Engineer: The target is DNA damage-inducible protein I from Pseudomonadota, possibly one domain of it: MRVEITVAKTQTLPPGALDALAEELTRRLNEHFPDDEAHVSVRYASANNLTVMGKGKEAREQVSHILQETWESADDWFPQ

The starting binder is a 124-residue nanobody: DVQLVESGGGLVQAGGSLRLSCAASGFTFSNTLMYWGRQAPGKGREWVSGIKKDGTIMAYASSVKGRFTISRDNAKNTLYLQMNNLKPEDTALYYCARLARLDFDDPDGPLFHWGQGTQVTVSS

Backbone model:
């Protein structure tokens, strides 16, 4: 599965935070979907967005939920 | 409601020190990743440092490493920034922040709650 995330350019994030989010979300998605290897991209853009490619709306909602849980546990994965 | 109130800024000569405080309310501070950012005149807001709920310090911006120390007191719901050996380049409005709730259905939704800021001015 391919997941593309954008964060609005107006946000201030610690150095390496986007890469760390991509790594952690990839890990969690691979655990939840062991038969469908996850490829996660996180970058800055003009707006926040989540796109899940090659999957239906059900998969997008599941990914969105996992992303929210990942974000709320940022204490575990934000770069040191 | 989440409130973050910074204090401790002021005018100081180069080489001097200041300690900033951020009083937090409206959320469980002891469970929350916290950080400092700053905005120099005519510049965008920049990340300075962060601190995890257990007190583990995140990396400092290279321009302040060795001079600034982040800390927290979870019993007092307060975040601190000790700034030593201040330089004119440190002149900025200093903000504390916490993560906001993430909502990618809101393309302009904030990722962080920021305080109002406290001004630090370092004279040469």

Where do they meet?

Analyst: All structures and outcomes here are predictions, with no measurements behind them. Numbering runs sequentially along each chain, not by an antibody scheme. The target's site includes strand residues I5, V7, N49 and L50, loop residues Q11 to P15, N48 and F78 to Q80, and helical residues R60, L67, W71 and D75. The binder meets it mainly through CDR3, helped by CDR1, CDR2 and the framework. Each step is compared with the template, the best design so far, which is replaced only when a change improves on it.

Engineer: With Y35->D in the framework, would the binder hold the target more firmly?

Analyst: No, less firmly, by prediction. Neither residue makes a steady target contact, but binder W47 loses its packing against target L13, and binder D105 its salt bridge to target R60. Replacing a ring with a charge may unsettle the surrounding surface.

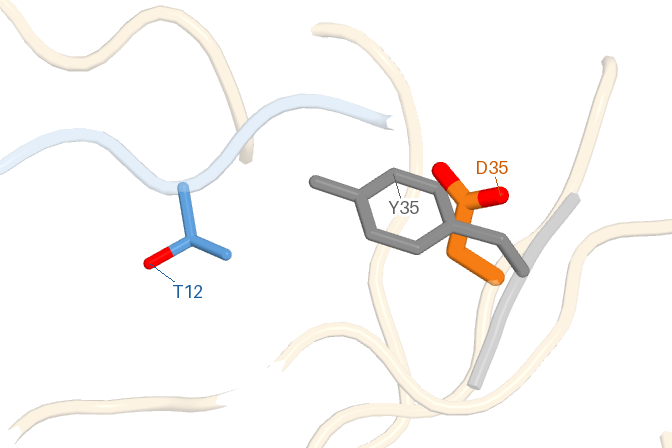
Y35->D near target T12, with the old side chain gray, the new one orange and target residues blue. The close-ups each come from a single predicted structure, whose polar contacts are dashed; only those that persist from model to model count as bonds in the text.

Engineer: Is K53->N in CDR2 favourable for binding?

Analyst: It is predicted to be neutral. Lysine rests against target D75 and hydrogen-bonds to it through its backbone. Asparagine also bonds to D75, so the positive charge seems dispensable.

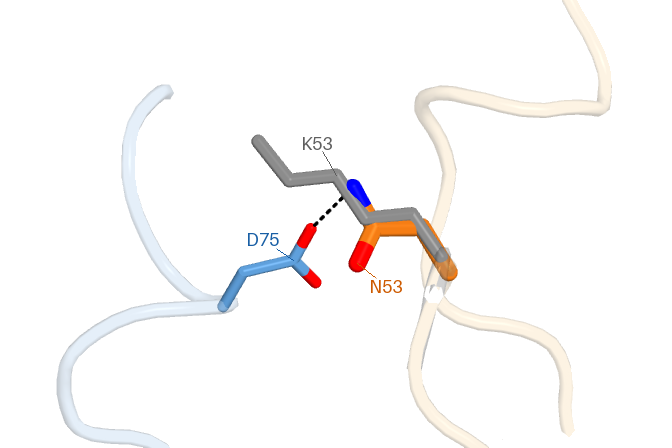
K53->N beside target D75.

Engineer: Does F104->S in CDR3 retain, exceed or fall short of the template's binding?

Analyst: It is predicted to fall short. Phenylalanine lies against target I5, N48, N49, L50 and L67. Serine is probably too small and polar for that patch, though the variant cannot be placed reliably, so its contacts are unknown.

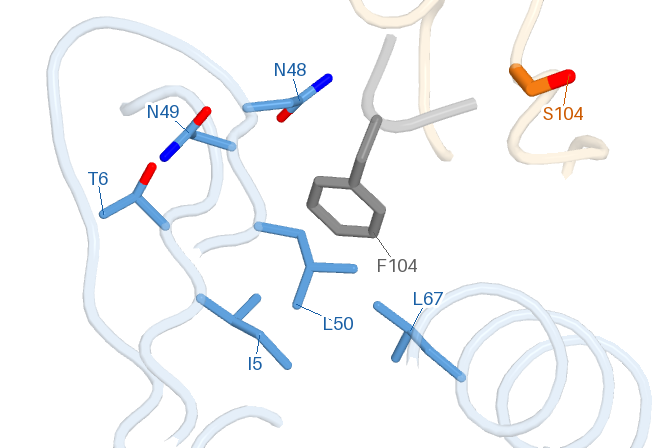
F104->S laid onto the earlier design's pose, with target I5, N48, N49, L50 and L67.

Engineer: Would A100->Y in CDR3 give a firmer hold?

Analyst: No, the modelled hold is about as firm as before. Alanine's backbone bonds to target W71, which tyrosine only grazes. The salt bridge to target R60 also goes, while new packing by binder L99 and F112 may compensate.

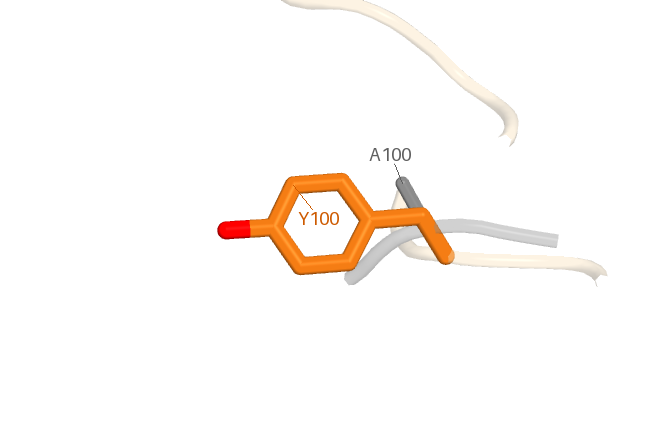
A close-up of A100->Y.

Engineer: Is F112->R in CDR3 a favourable change?

Analyst: No, it is computed to be unfavourable. Phenylalanine touches the hydrophobic target L13, whereas arginine finds no steady partner. Binder P107 and G109 also lose their backbone bonds to target N48, suggesting that the ring helps seat the loop.

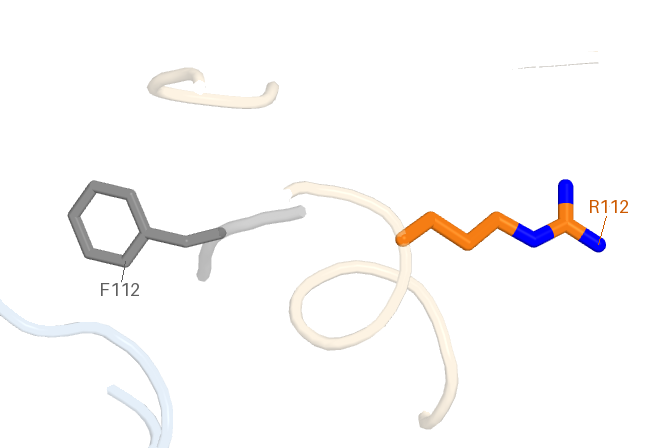
F112->R, with the old binder laid onto the new pose.

Engineer: How does D106->E in CDR3 compare with the template?

Analyst: It retains the predicted binding. Both acids merely brush target N48, so the extra length apparently has little to act on.

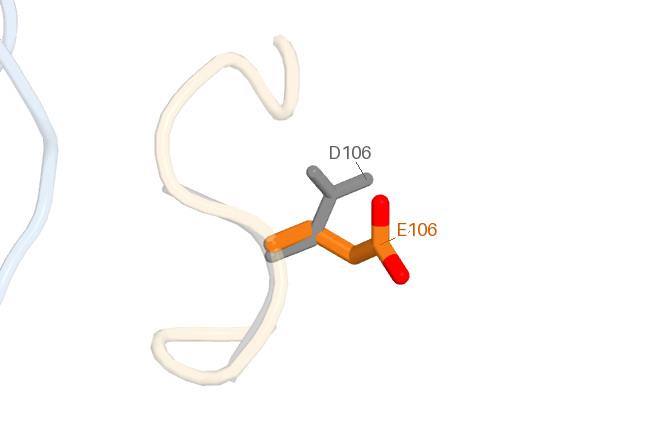
A close-up of D106->E.

Engineer: Would the binder hold on more firmly with F104->M?

Analyst: Yes, more firmly in the prediction, and this becomes the template. Methionine keeps the contacts with target N48, N49, L50 and L67 but gives up I5, while binder D106 gains a backbone bond to target N48. A flexible hydrophobic chain may cover the patch while letting the loop settle.

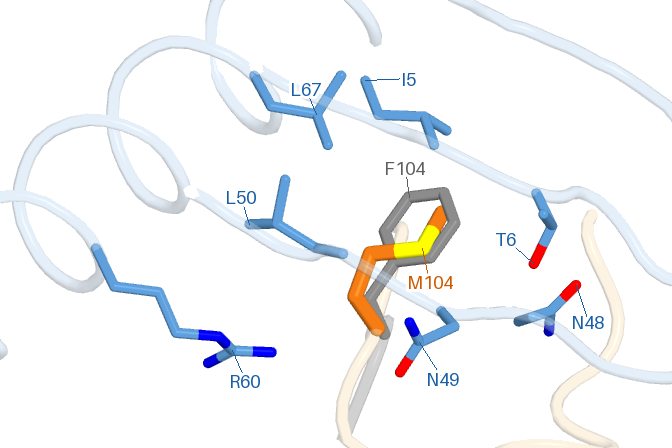
F104->M among target I5, N48, N49, L50 and L67.

Engineer: Is M104->T favourable?

Analyst: No, the prediction is unfavourable. Threonine still touches target N49 and L50 but loses N48 and L67. Together with serine, it suggests that this position needs a long nonpolar side chain.

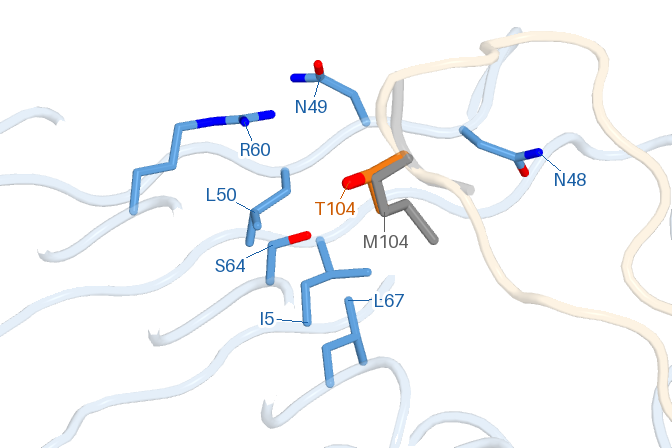
M104->T among target N48, N49, L50 and L67.

Engineer: Does L111->K in CDR3 match, exceed or fall short of the template?

Analyst: Its computed binding falls short. Leucine nestles among target V7, Q11, L13 and W71, with a backbone bond to Q11. Lysine keeps none of these steadily, probably because its charge suits the largely hydrophobic pocket poorly.

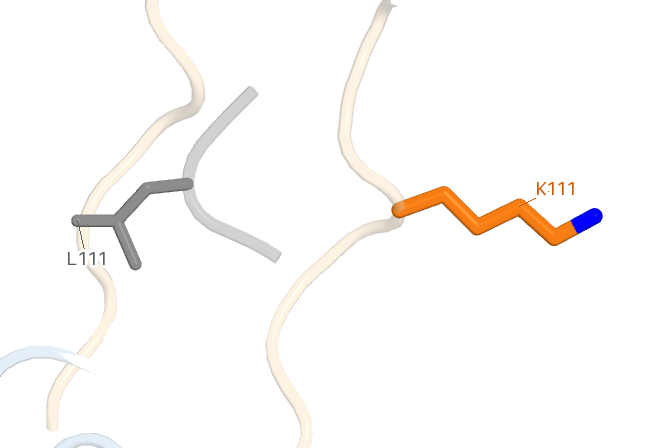
L111->K, with the old binder laid onto the new pose.

Engineer: Would T32->S in CDR1 make the hold firmer?

Analyst: Yes, far firmer by prediction, and it joins M104 in the template. Neither residue steadily touches the target, so direct contacts do not explain the gain. Elsewhere, binder W47 gains packing against target T12 and a hydrogen bond to the backbone of target L13. Losing a methyl group may let the binder sit differently.

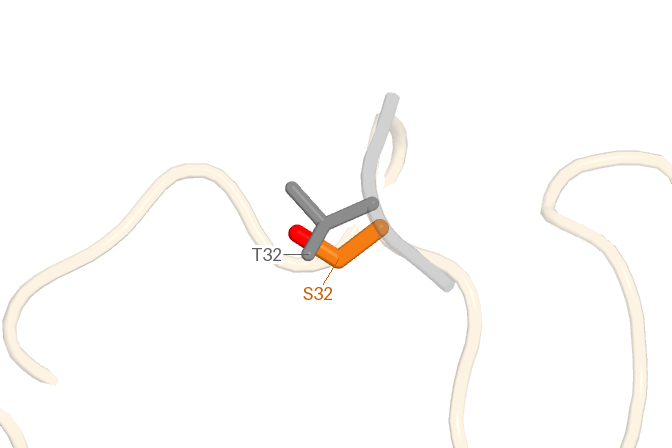
A close-up of T32->S.

Engineer: Is P107->N in CDR3 favourable for binding?

Analyst: No, it is predicted to be strongly unfavourable. Asparagine keeps the backbone-to-backbone bond with target N48 and adds contact with target A47. However, binder L33 parts from target A74, and binder Y35 from target P14 and F78. Proline's rigidity may support the wider fit.

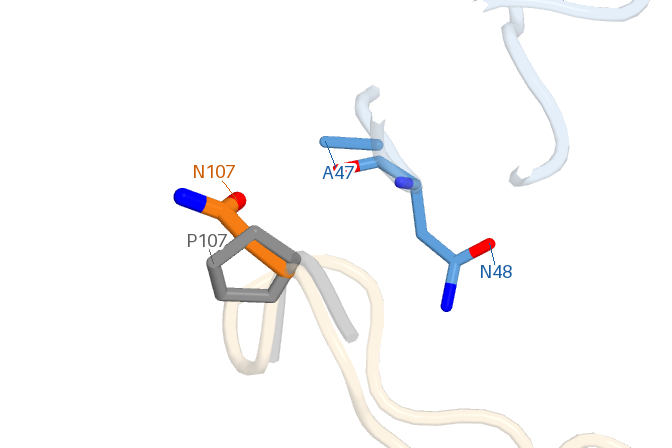
P107->N beside target A47 and N48.

Engineer: Where does P110->T in CDR3 stand against the template?

Analyst: Its modelled binding falls far short. Both residues only skim target Q11, but binder W47 loses its bonds to the backbone of target T12 and L13, even as CDR2 gains contacts. This proline, too, probably matters for loop shape.

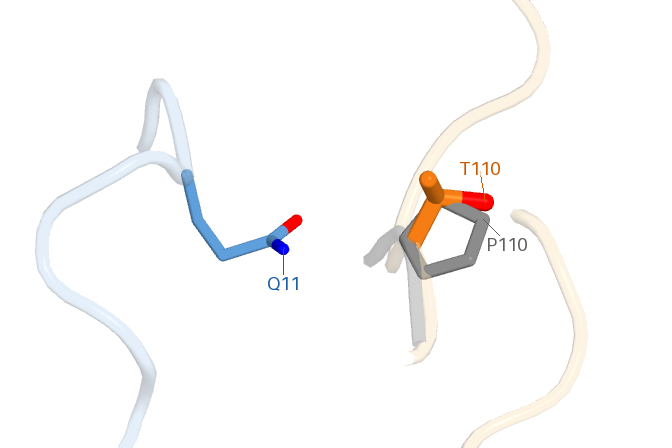
P110->T beside target Q11.

Engineer: With L111->D, would the binder hold more firmly?

Analyst: No, far less firmly, as computed. Aspartate trades all of leucine's pocket contacts for a hydrogen bond to target N48, and binder Y35 leaves target P14 and F78. As with lysine, a charge seems a poor substitute for hydrophobic bulk.

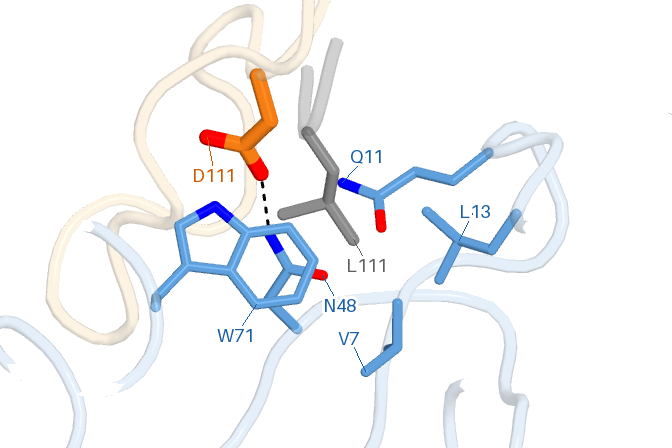
L111->D with target V7, Q11, L13, N48 and W71.

Engineer: Is L111->F a favourable change?

Analyst: Yes, it is predicted to be favourable, and it enters the template. Phenylalanine keeps leucine's contacts with target V7, Q11, L13 and W71 and adds a backbone bond to W71. Binder F112 now also touches that tryptophan. The larger, aromatic side chain plausibly fills the pocket better.

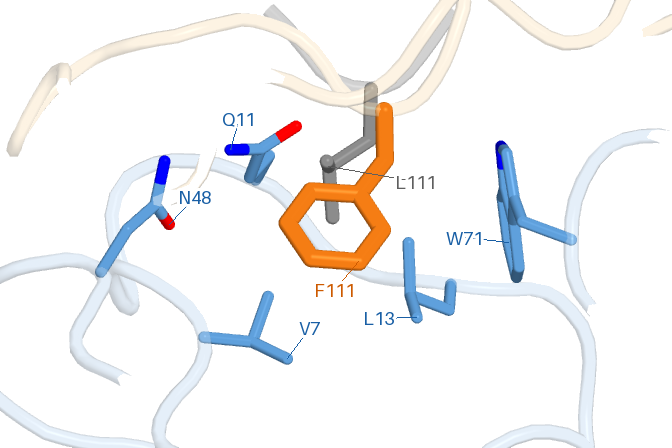
L111->F with target V7, Q11, L13, N48 and W71.

Engineer: Does L102->F in CDR3 retain, exceed or fall short of the template's binding?

Analyst: It is expected to fall far short. Both residues lie against target L67 and W71 and bond through their backbone to target Q68, so their own contacts do not explain the drop. Binder F111 loses its backbone bond to target W71, hinting that the added bulk disturbs the loop.

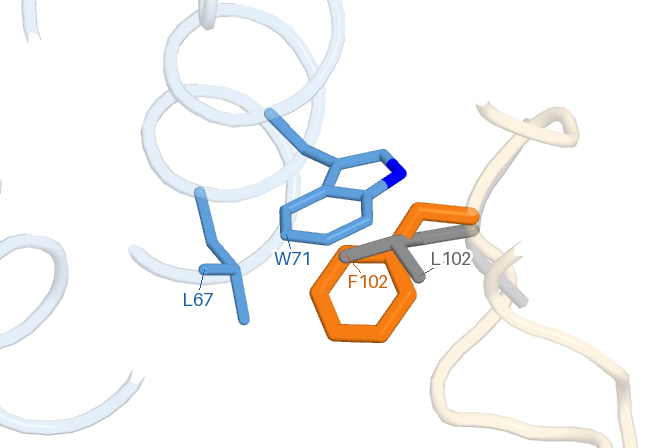
L102->F beside target L67 and W71.

Engineer: Would F111->Q tighten the hold?

Analyst: No, the predicted hold is far weaker. Glutamine still touches target V7 and W71 and adds hydrogen bonds to target A8 and N48, but loses the packing against target Q11 and L13. Binder W47 also loses its bonds to the target backbone. Extra polar bonds apparently cannot replace the ring's hydrophobic fit.

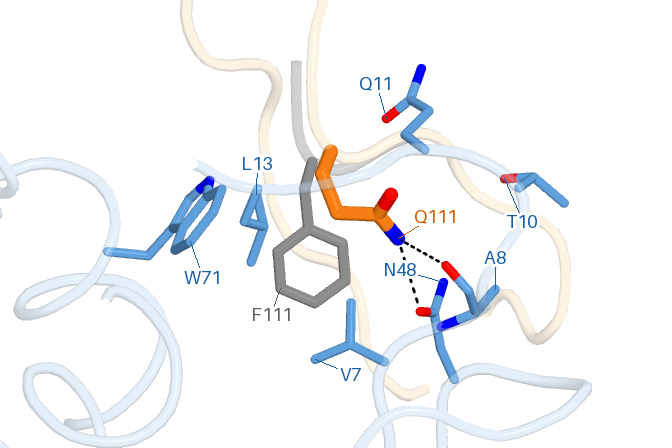
F111->Q with target V7, A8, Q11, L13, N48 and W71.

Engineer: Is A59->V in CDR2 favourable?

Analyst: It is neither favourable nor harmful in the prediction. Alanine hardly reaches target Q80, while valine rests against it and forms a backbone-to-backbone bond. Q80 ends the target chain and may be too mobile to reward the contact.

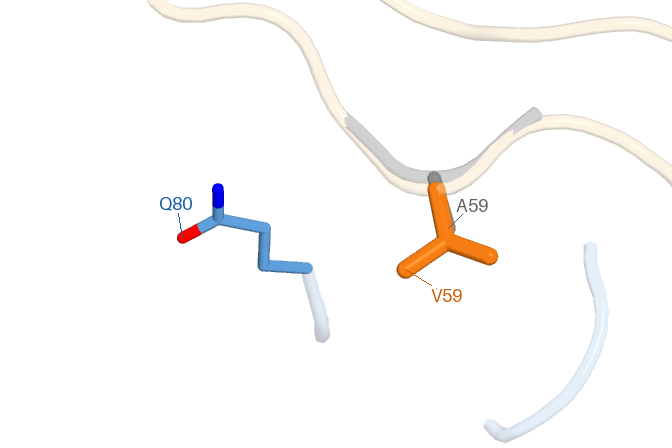
A59->V beside target Q80.

Engineer: Which design is best overall?

Analyst: The one carrying T32->S, F104->M and L111->F. Its predicted binding is far better than the starting design's, and its interface is modelled with confidence. Its sequence is: DVQLVESGGGLVQAGGSLRLSCAASGFTFSNSLMYWGRQAPGKGREWVSGIKKDGTIMAYASSVKGRFTISRDNAKNTLYLQMNNLKPEDTALYYCARLARLDMDDPDGPFFHWGQGTQVTVSS

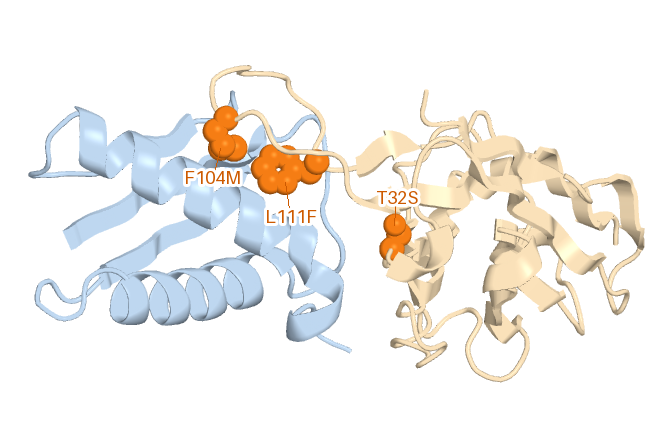
The final complex, with the target pale blue, the binder pale orange and the side chains that differ from the start as orange spheres.

Engineer: What does this target want from a binder?

Analyst: The predictions favour well-fitted hydrophobic side chains in CDR3. Binder position 111 does best with phenylalanine against target V7, L13 and W71, and position 104 with methionine reaching target L50 and L67. Position 112 prefers phenylalanine to arginine, while 102 prefers leucine to a bulkier ring.

They also favour residues that seem to act indirectly: serine at binder position 32 and prolines at 107 and 110. In the framework, binder Y35 lies against target P14 and F78, and binder W47 bonds to the backbone of target T12 and L13. The changes tried at binder positions 53, 59, 100 and 106 make little difference.

The predictions argue against charged or polar side chains at 111, short polar ones at 104, aspartate at 35 and replacing either proline, even when a change brings new hydrogen bonds.